User: How can a binder grip a surface where acidic and basic side chains lie close to a hydrophobic patch? It has to cover the oily groups without taking charges out of water and leaving them unpaired. The target is an antibiotic biosynthesis monooxygenase from Serratia, and the binder is a nanobody.

Target sequence: MFIAIYQFSVKPGHEHAFRQAWLALTQGIYLQRGSLGSRLHRDMGGQFIGYAQWPSRVAWESAGDIQLDERYRQARERMRATLLADKTLFEMEVTDDYLQIRPFD

Starting nanobody: EVQLVESGGGLVQPGGSLRLSCAASGFTLSDGYNSWVRQAPGKGLEWIGRINDDGTTRYNPSLKSLVTISRDNSKNTLYLQMNSLRAEDTATYYCATHKSLSFSSDYKNYWGQGTTVTVSS

Computed backbone of the complex, before any changes:
């Protein structure tokens, strides 16, 4: 399983618009490009950090070969408009996984 | 017109070395990220490695001692050097280019047609 970690530098005052667009886009990536899911975070310095799971590195690098439906492409454009920058911080393979799938009943 | 053309494939004996080339036209390789990927007969795609726009490289940990990726920006050409070849390295080898690896990146990936390497006595 492959993990990508992203950093998003959002234009001041555009945080709500960024989160809405990110949520719409990540849905398309999950449904159409084979992502295993994502999580968005805000660190202590106020930066947005994204976590994404993929079946493999090739799946992640080749995901752009699948054209997203128009609504998701529009969400990507809206998200880009809220950003000063975004970049990949980490590219990782899962070596050992002790996360609980069902921590509670 | 954007094109990626692999060359340098063929028949090679076990233990041999081979250098594959990927010539790009219609765009500049160093403006993006350039990868080598292979597909053995009846198998899925296997990532070999990537050279970034700044020239830094990343490799599949299983292959890192056997391969070297380089780019000659004056020739707009990507290279894959492979050493100590074995029968399991028999595959079609593809080069690919990406504009960005960021979350917001477009799906405009460009692939070459592939070049076939056969490792056999």
């Amino acid at each position: 399983m492959f993990i990508a970690i992203y950093q998003f530098s959002v234009k001041p005052g555009h945080e709500h618009a960024f989160r809405q667009a990110w949520l719409a886009l990540t849905q398309g990536i999950y449904l159409q490009r084979g992502s295993l899911g994502s999580r968005l975070h805000r660190d202590m310095g106020g930066q947005f950090i994204g976590y994404a799971q993929w079946p493999s590195r090739v799946a992640w690098e080749s995901a752009g070969d699948i054209q997203l439906d128009e609504r998701y492409r529009q969400a990507r454009e809206r998200m880009r408009a809220t950003l000063l920058a975004d970049k990949t911080l980490f590219e990782m393979e899962v070596t050992d996984d002790y996360l609980q799938i069902r921590p509670f009943d | 017109e954007v094109q990626l053309v692999e060359s340098g494939g063929g028949l090679v004996q076990p233990g041999g070395s081979l250098r594959l080339s990927c010539a790009a036209s219609g765009f500049t390789l160093s403006d993006g990220y350039n990868s080598w990927v292979r597909q053995a007969p009846g198998k899925g795609l296997e990532w070999i490695g990537r050279i970034n726009d700044d020239g830094t490289t990343r490799y599949n940990p299983s292959l890192k001692s056997l391969v070297t990726i380089s780019r000659d920006n004056s020739k707009n050409t990507l290279y894959l050097q492979m050493n100590s070849l074995r029968a399991e390295d028999t595959a079609t080898y593809y080069c690919a280019t990406h504009k960005s690896l960021s979350f917001s990146s477009d799906y405009k990936n460009y692939w070459g047609q592939g070049t076939t390497v056969t490792v056999s006595s």

Reply: All the structures and binding effects here are predicted by computation, and none is measured. Each design makes a substitution in the reference, meaning the best nanobody so far. Numbering runs sequentially along each chain and follows no antibody scheme.

User: With isoleucine in place of Tyr107, in CDR3, is binding tightened or loosened?

Reply: Seemingly neither, as predicted binding is about the same. The tyrosine rests against target Gly64, while isoleucine finds no steady partner, which suggests that this contact is worth little overall. The starting nanobody remains the reference.

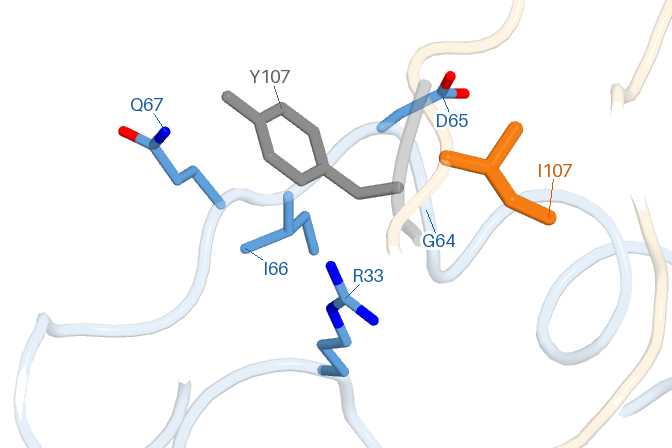
Isoleucine (orange) in place of Tyr107 (gray), with target residues including Gly64 and Asp65 in blue. Only one of the repeated predictions is pictured each time, with dashes for its possible hydrogen bonds; a bond that most other predictions lack is treated as absent in the text.

User: Is binding better with tyrosine in place of Arg50, in CDR2, or not?

Reply: Not better; it is predicted to be worse. Although close to the like charge of target Arg57, the arginine forms salt bridges with target Glu61 and Glu91. Neutral tyrosine cannot pair with those charges, and the design has no reliable modelled pose.

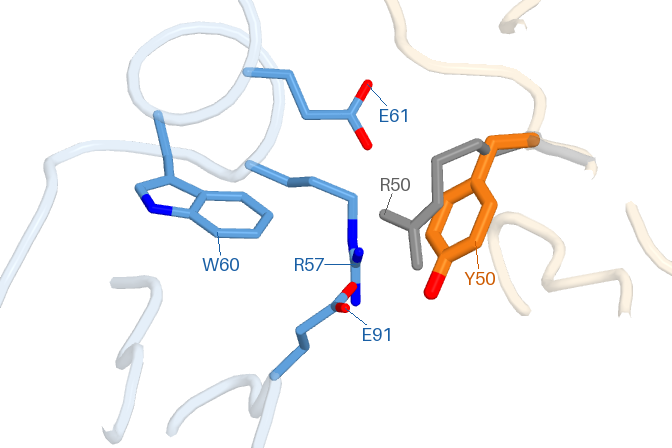
Tyrosine in place of Arg50, overlaid on the reference pose beside target Arg57, Glu61 and Glu91.

User: Tag the design with glycine in place of Tyr107: better, worse or tie.

Reply: Better, by a large predicted margin, and it becomes the reference. Glycine only grazes target Gly64, where the tyrosine rests. Binder Leu101 gains contact with target Glu61, and binder Asp106 switches its salt bridge from target Arg76 to Arg80, though backbone hydrogen bonds to target Asp86 are lost. Glycine's flexibility may let the loop settle more comfortably.

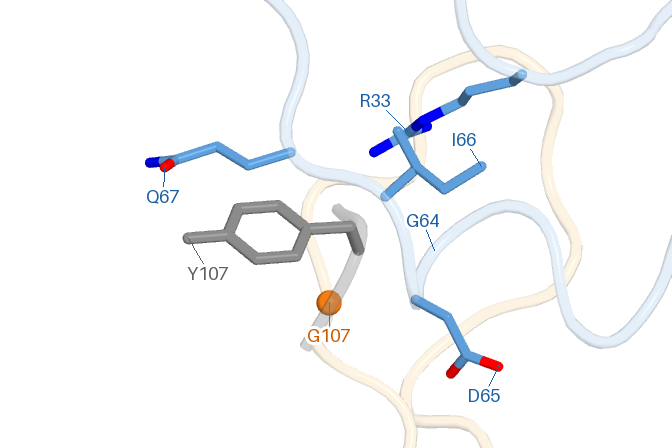
Glycine in place of Tyr107, with target Gly64 and Asp65.

User: Is tryptophan in place of Ser105, in CDR3, likely to harm binding?

Reply: Yes, it is predicted to be harmful. Like serine, the big ring merely brushes target Arg76 and Arg80. Meanwhile binder Leu101 loses contact with target Glu61, and binder Phe103 with target Thr26, so the bulk may disturb the loop.

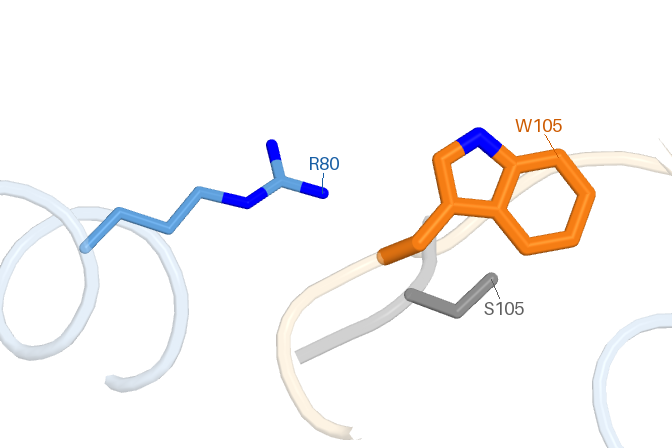
Tryptophan in place of Ser105, with target Arg80.

User: Does histidine in place of Gly107 tighten binding or loosen it?

Reply: It loosens it, by the look of the prediction. Histidine, like glycine, hardly reaches target Gly64. The loop's backbone hydrogen bonds to target Asp86 return and binder Leu101 leaves target Glu61, partly reversing the rearrangement seen with glycine.

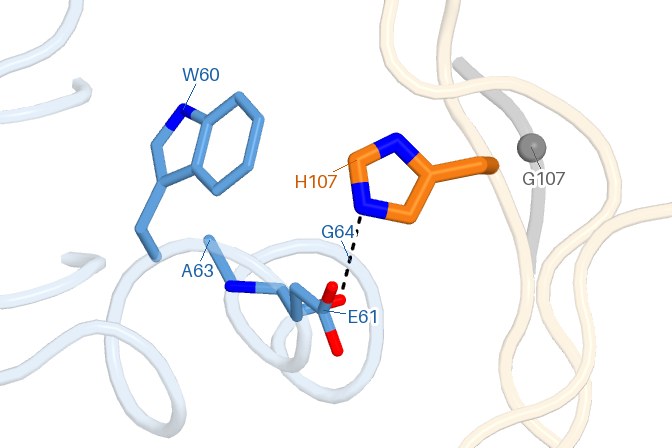
Histidine in place of Gly107, with target Trp60, Glu61 and Gly64.

User: Now that the reference carries Gly107, is binding better with tyrosine in place of Arg50?

Reply: No, it is predicted to be far worse. The salt bridges to target Glu61 and Glu91 are again given up, and no dependable pose emerges. The altered CDR3 apparently cannot compensate.

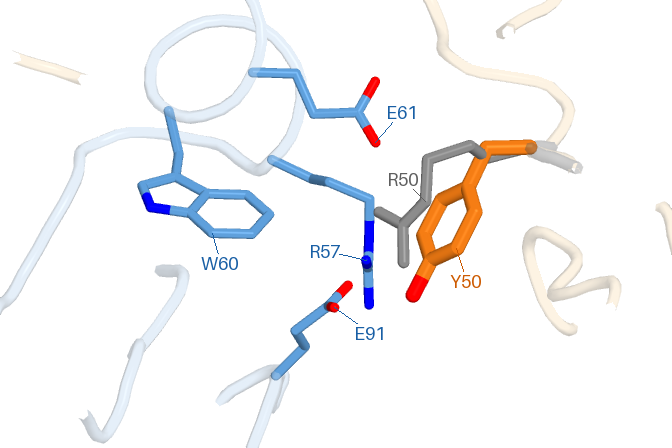
Tyrosine in place of Arg50, superimposed on the reference pose near target Glu61 and Glu91.

User: Better, worse or tie for leucine in place of Arg50?

Reply: Worse, and the computed drop is large. The nanobody cannot be placed with confidence, so its new contacts are unknown. A hydrocarbon side chain is presumably a poor partner for the two target glutamates that arginine bridges.

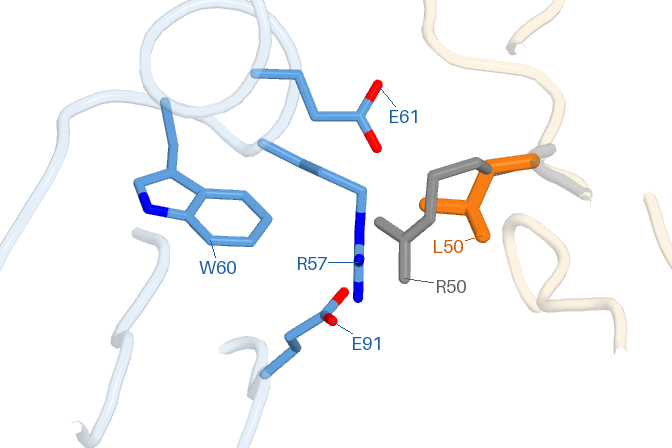
Leucine in place of Arg50, overlaid on the reference pose near target Glu61 and Glu91.

User: Is tyrosine in place of Asn109, in CDR3, likely to do harm?

Reply: No, it is expected to be neutral, and the reference stands. Asparagine hydrogen-bonds to target Asp65 and the backbone of target Glu61 and Ser62. Tyrosine lies against those same residues, so packing may make up for the lost bonds.

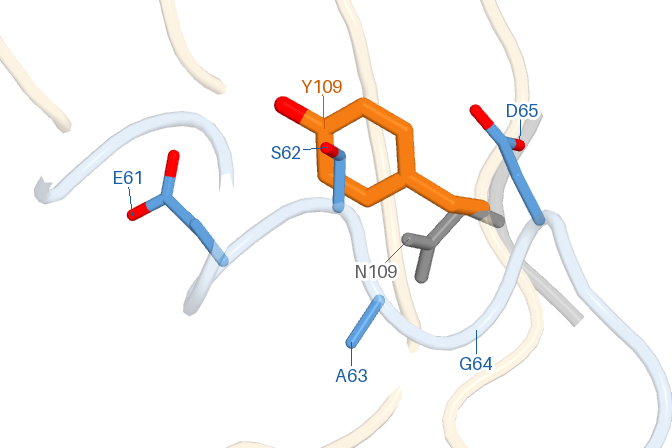
Tyrosine in place of Asn109, with target Glu61, Ser62 and Asp65.

User: With asparagine in place of Gly107, is the hold tighter or looser?

Reply: Far looser, as modelled. Neither residue does more than skim target Gly64, but binder Arg58 loses its salt bridge to target Glu91, and binder His98 its hydrogen bond to the backbone of target Glu61. The damage seems indirect, perhaps passed along through the loop's shape.

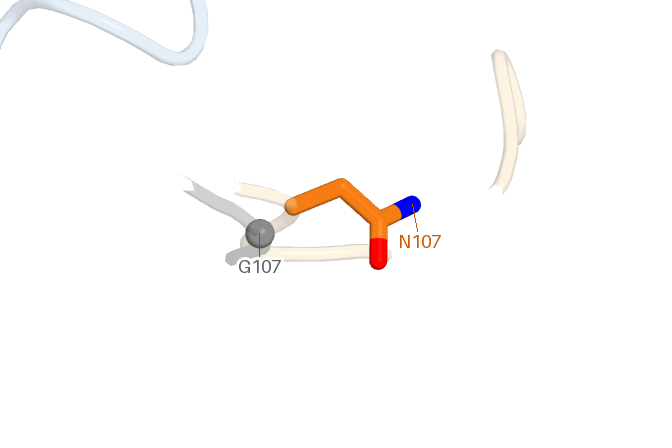
Asparagine in place of Gly107, with no target residue near enough to draw.

User: Is binding better with lysine in place of Arg50, or not?

Reply: No, the prediction is worse. Lysine keeps the salt bridge to target Glu91 but not the one to target Glu61, which picks up binder Tyr33 and loses binder Ser35. Charge alone seems insufficient; arginine's broad guanidinium group is probably better at spanning both acids.

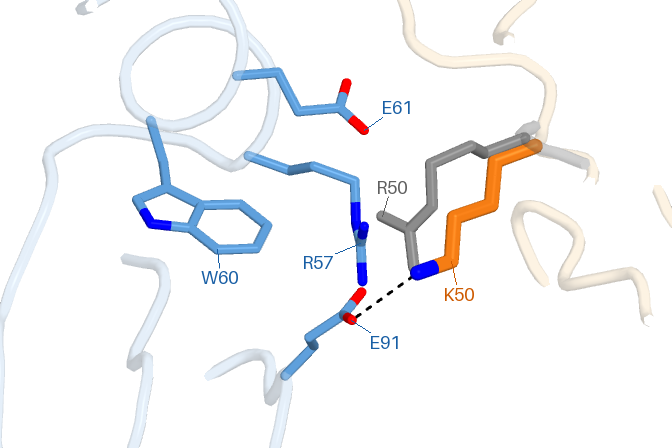
Lysine in place of Arg50, with target Arg57, Glu61 and Glu91.

User: Tag tyrosine in place of Ser35, in CDR1, as better, worse or tie.

Reply: Better in the prediction, so Tyr35 joins Gly107 in the reference. Serine's hydrogen bond to target Glu61 gives way to a ring packed against that residue, while binder Trp47 and Leu101 stop packing there. Backbone hydrogen bonds also form from CDR3 to target Asp86 and Arg33. Both the ring and these bonds may contribute.

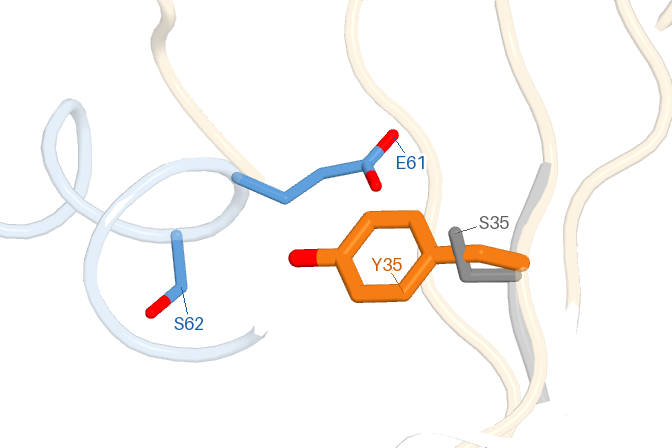
Tyrosine in place of Ser35, with target Glu61 and Ser62.

User: Is threonine in place of Ser105 likely to hurt?

Reply: Yes, the predicted harm is severe. Serine has only glancing contact with target Arg76 and Arg80, yet one added methyl group leaves the design without a trustworthy pose. The contacts do not explain this.

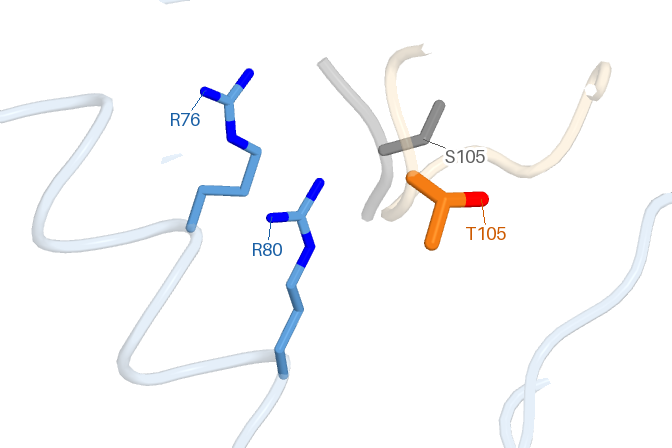
Threonine in place of Ser105, with target Arg76 and Arg80.

User: With tyrosine in place of Ser105, is binding tightened or loosened?

Reply: Greatly loosened, going by the prediction, and the pose is again uncertain. Serine has little target contact to lose, but tryptophan, threonine and tyrosine all do worse, so the loop may need a small residue here.

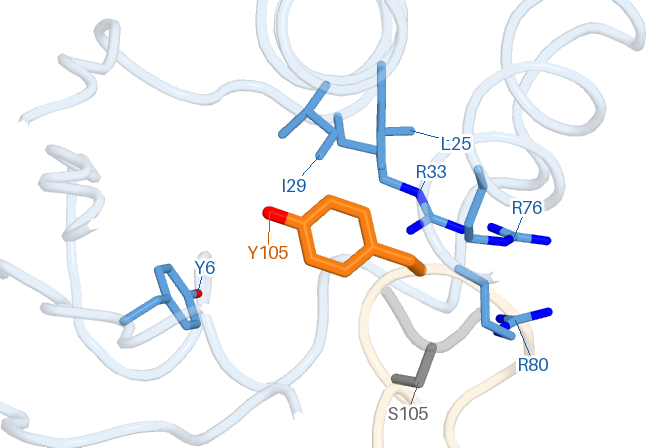
Tyrosine in place of Ser105, laid over the reference pose near target Arg33, Arg76 and Arg80.

User: Does valine in place of Tyr35 improve binding, or not?

Reply: It does not; computed binding is far worse. Valine scarcely reaches target Glu61, against which the ring packs, and binder His98 shifts its hydrogen bond from that glutamate's side chain to its backbone. Hydrophobicity without reach appears to be of little use here.

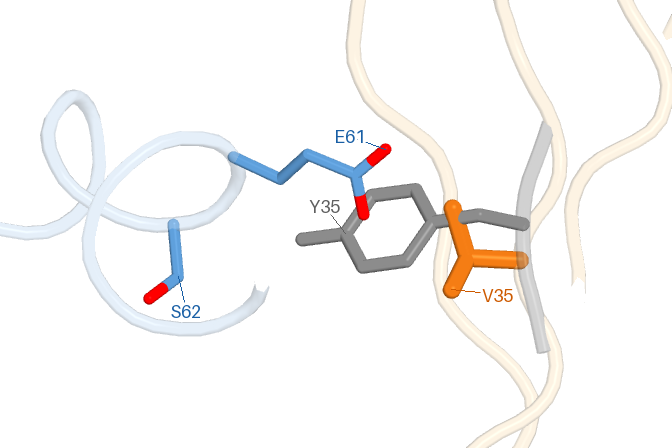
Valine in place of Tyr35, with target Glu61 and Ser62.

User: Which tag fits histidine in place of Arg50: better, worse or tie?

Reply: Worse, by a wide predicted margin, with no convincing pose. Histidine is shorter than arginine and mostly uncharged at neutral pH, so it probably cannot replace the bridges to target Glu61 and Glu91.

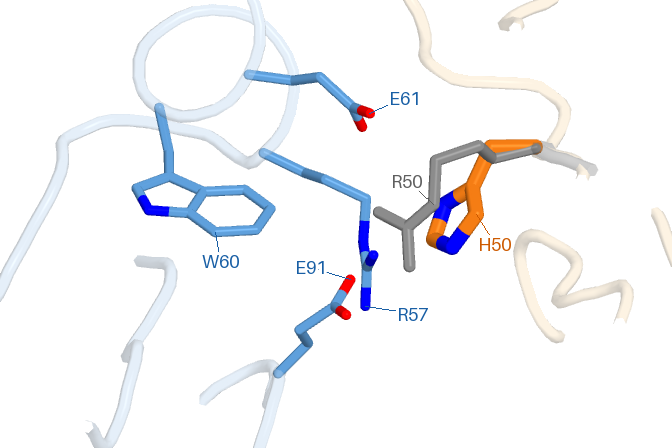
Histidine in place of Arg50, overlaid on the reference pose near target Glu61 and Glu91.

User: Is valine in place of Ser104, in CDR3, likely to be harmful?

Reply: No, it is predicted to be beneficial, and Val104 enters the reference. Valine gives up serine's hydrogen bonds to target Asp86, keeps the backbone bond to target Arg80, and nestles against target Met79, Arg80 and Leu83. Covering that largely nonpolar surface plausibly outweighs the lost bonds.

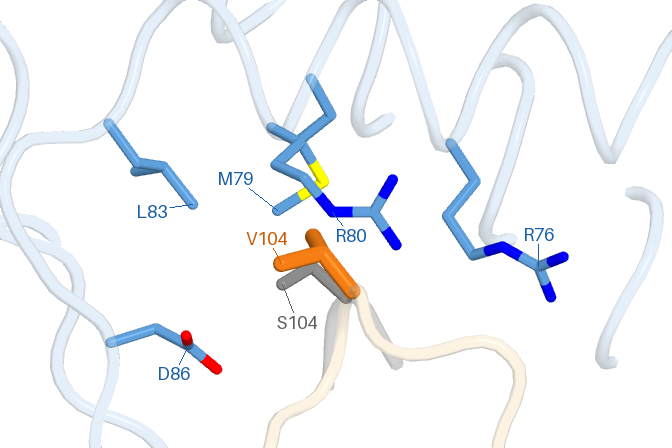
Valine in place of Ser104, with target Met79, Arg80, Leu83 and Asp86.

User: Does serine in place of Asn109 tighten or loosen binding?

Reply: It loosens it sharply, as modelled. In this reference, asparagine fits against target Ser62, Gly64 and Asp65 and hydrogen-bonds to the last. Serine makes just a backbone bond to that aspartate, and binder Trp111 stops packing against it. Serine may be too small to fill the space.

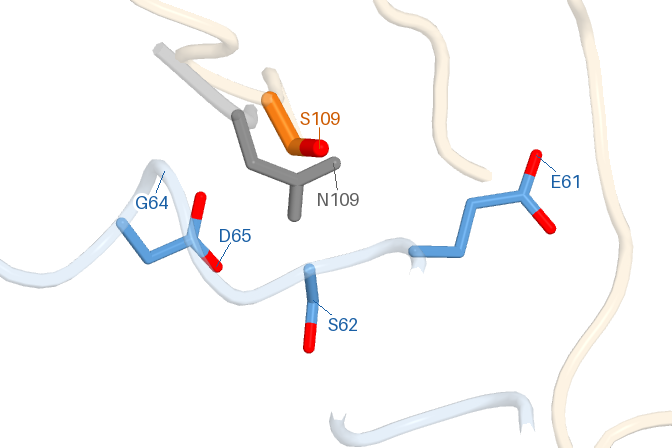
Serine in place of Asn109, with target Ser62, Gly64 and Asp65.

User: Is binding better with lysine in place of Leu101, in CDR3, or not?

Reply: Not better; it is about unchanged in the prediction, so leucine stays. Leucine leans on target Trp60 and makes a backbone hydrogen bond to target Thr88, whereas lysine has no lasting contact. A new backbone bond from binder Val104 to target Asp86 may offset the loss.

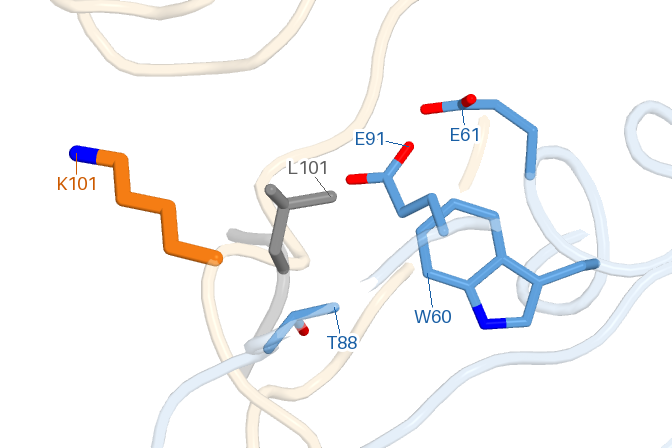
Lysine in place of Leu101, with target Trp60 and Thr88.

User: Which design comes out best overall?

Reply: The one with tyrosine in place of Ser35, valine in place of Ser104 and glycine in place of Tyr107. It is predicted to bind far better than the start, with a confidently modelled interface.

Its sequence: EVQLVESGGGLVQPGGSLRLSCAASGFTLSDGYNYWVRQAPGKGLEWIGRINDDGTTRYNPSLKSLVTISRDNSKNTLYLQMNSLRAEDTATYYCATHKSLSFVSDGKNYWGQGTTVTVSS

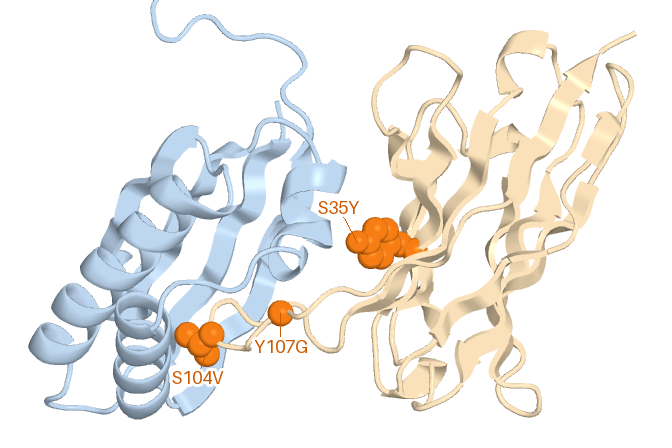
The whole final complex, with the target pale blue, the binder pale orange and the side chains that differ from the start as orange spheres.

User: What does this target want from a binder?

Reply: The predictions favor paired charges alongside hydrophobic packing. Binder Arg50 bridges target Glu61 and Glu91, with binder Arg58 also pairing with the latter. Binder Phe103 sits among target Tyr6, Phe8, Trp22, Leu25, Ile29 and Met79. In the binder's framework, Val37, Leu45 and Trp47 cover target Val58, and Trp111 bonds to target Asp65. Of these binder positions only 50 is varied, so the case for the others rests on modelled contacts alone.

Around that core, the predictions favor tyrosine at binder position 35 to lie against target Glu61, a compact hydrophobic residue at 104 to meet target Met79 and Leu83, and serine at 105 with glycine at 107, probably for the loop's shape. Position 109 accepts asparagine or tyrosine, and 101 accepts leucine or lysine. They disfavor replacing Arg50, even with lysine, shrinking Tyr35 or Asn109, and adding bulk at Ser105 or Gly107.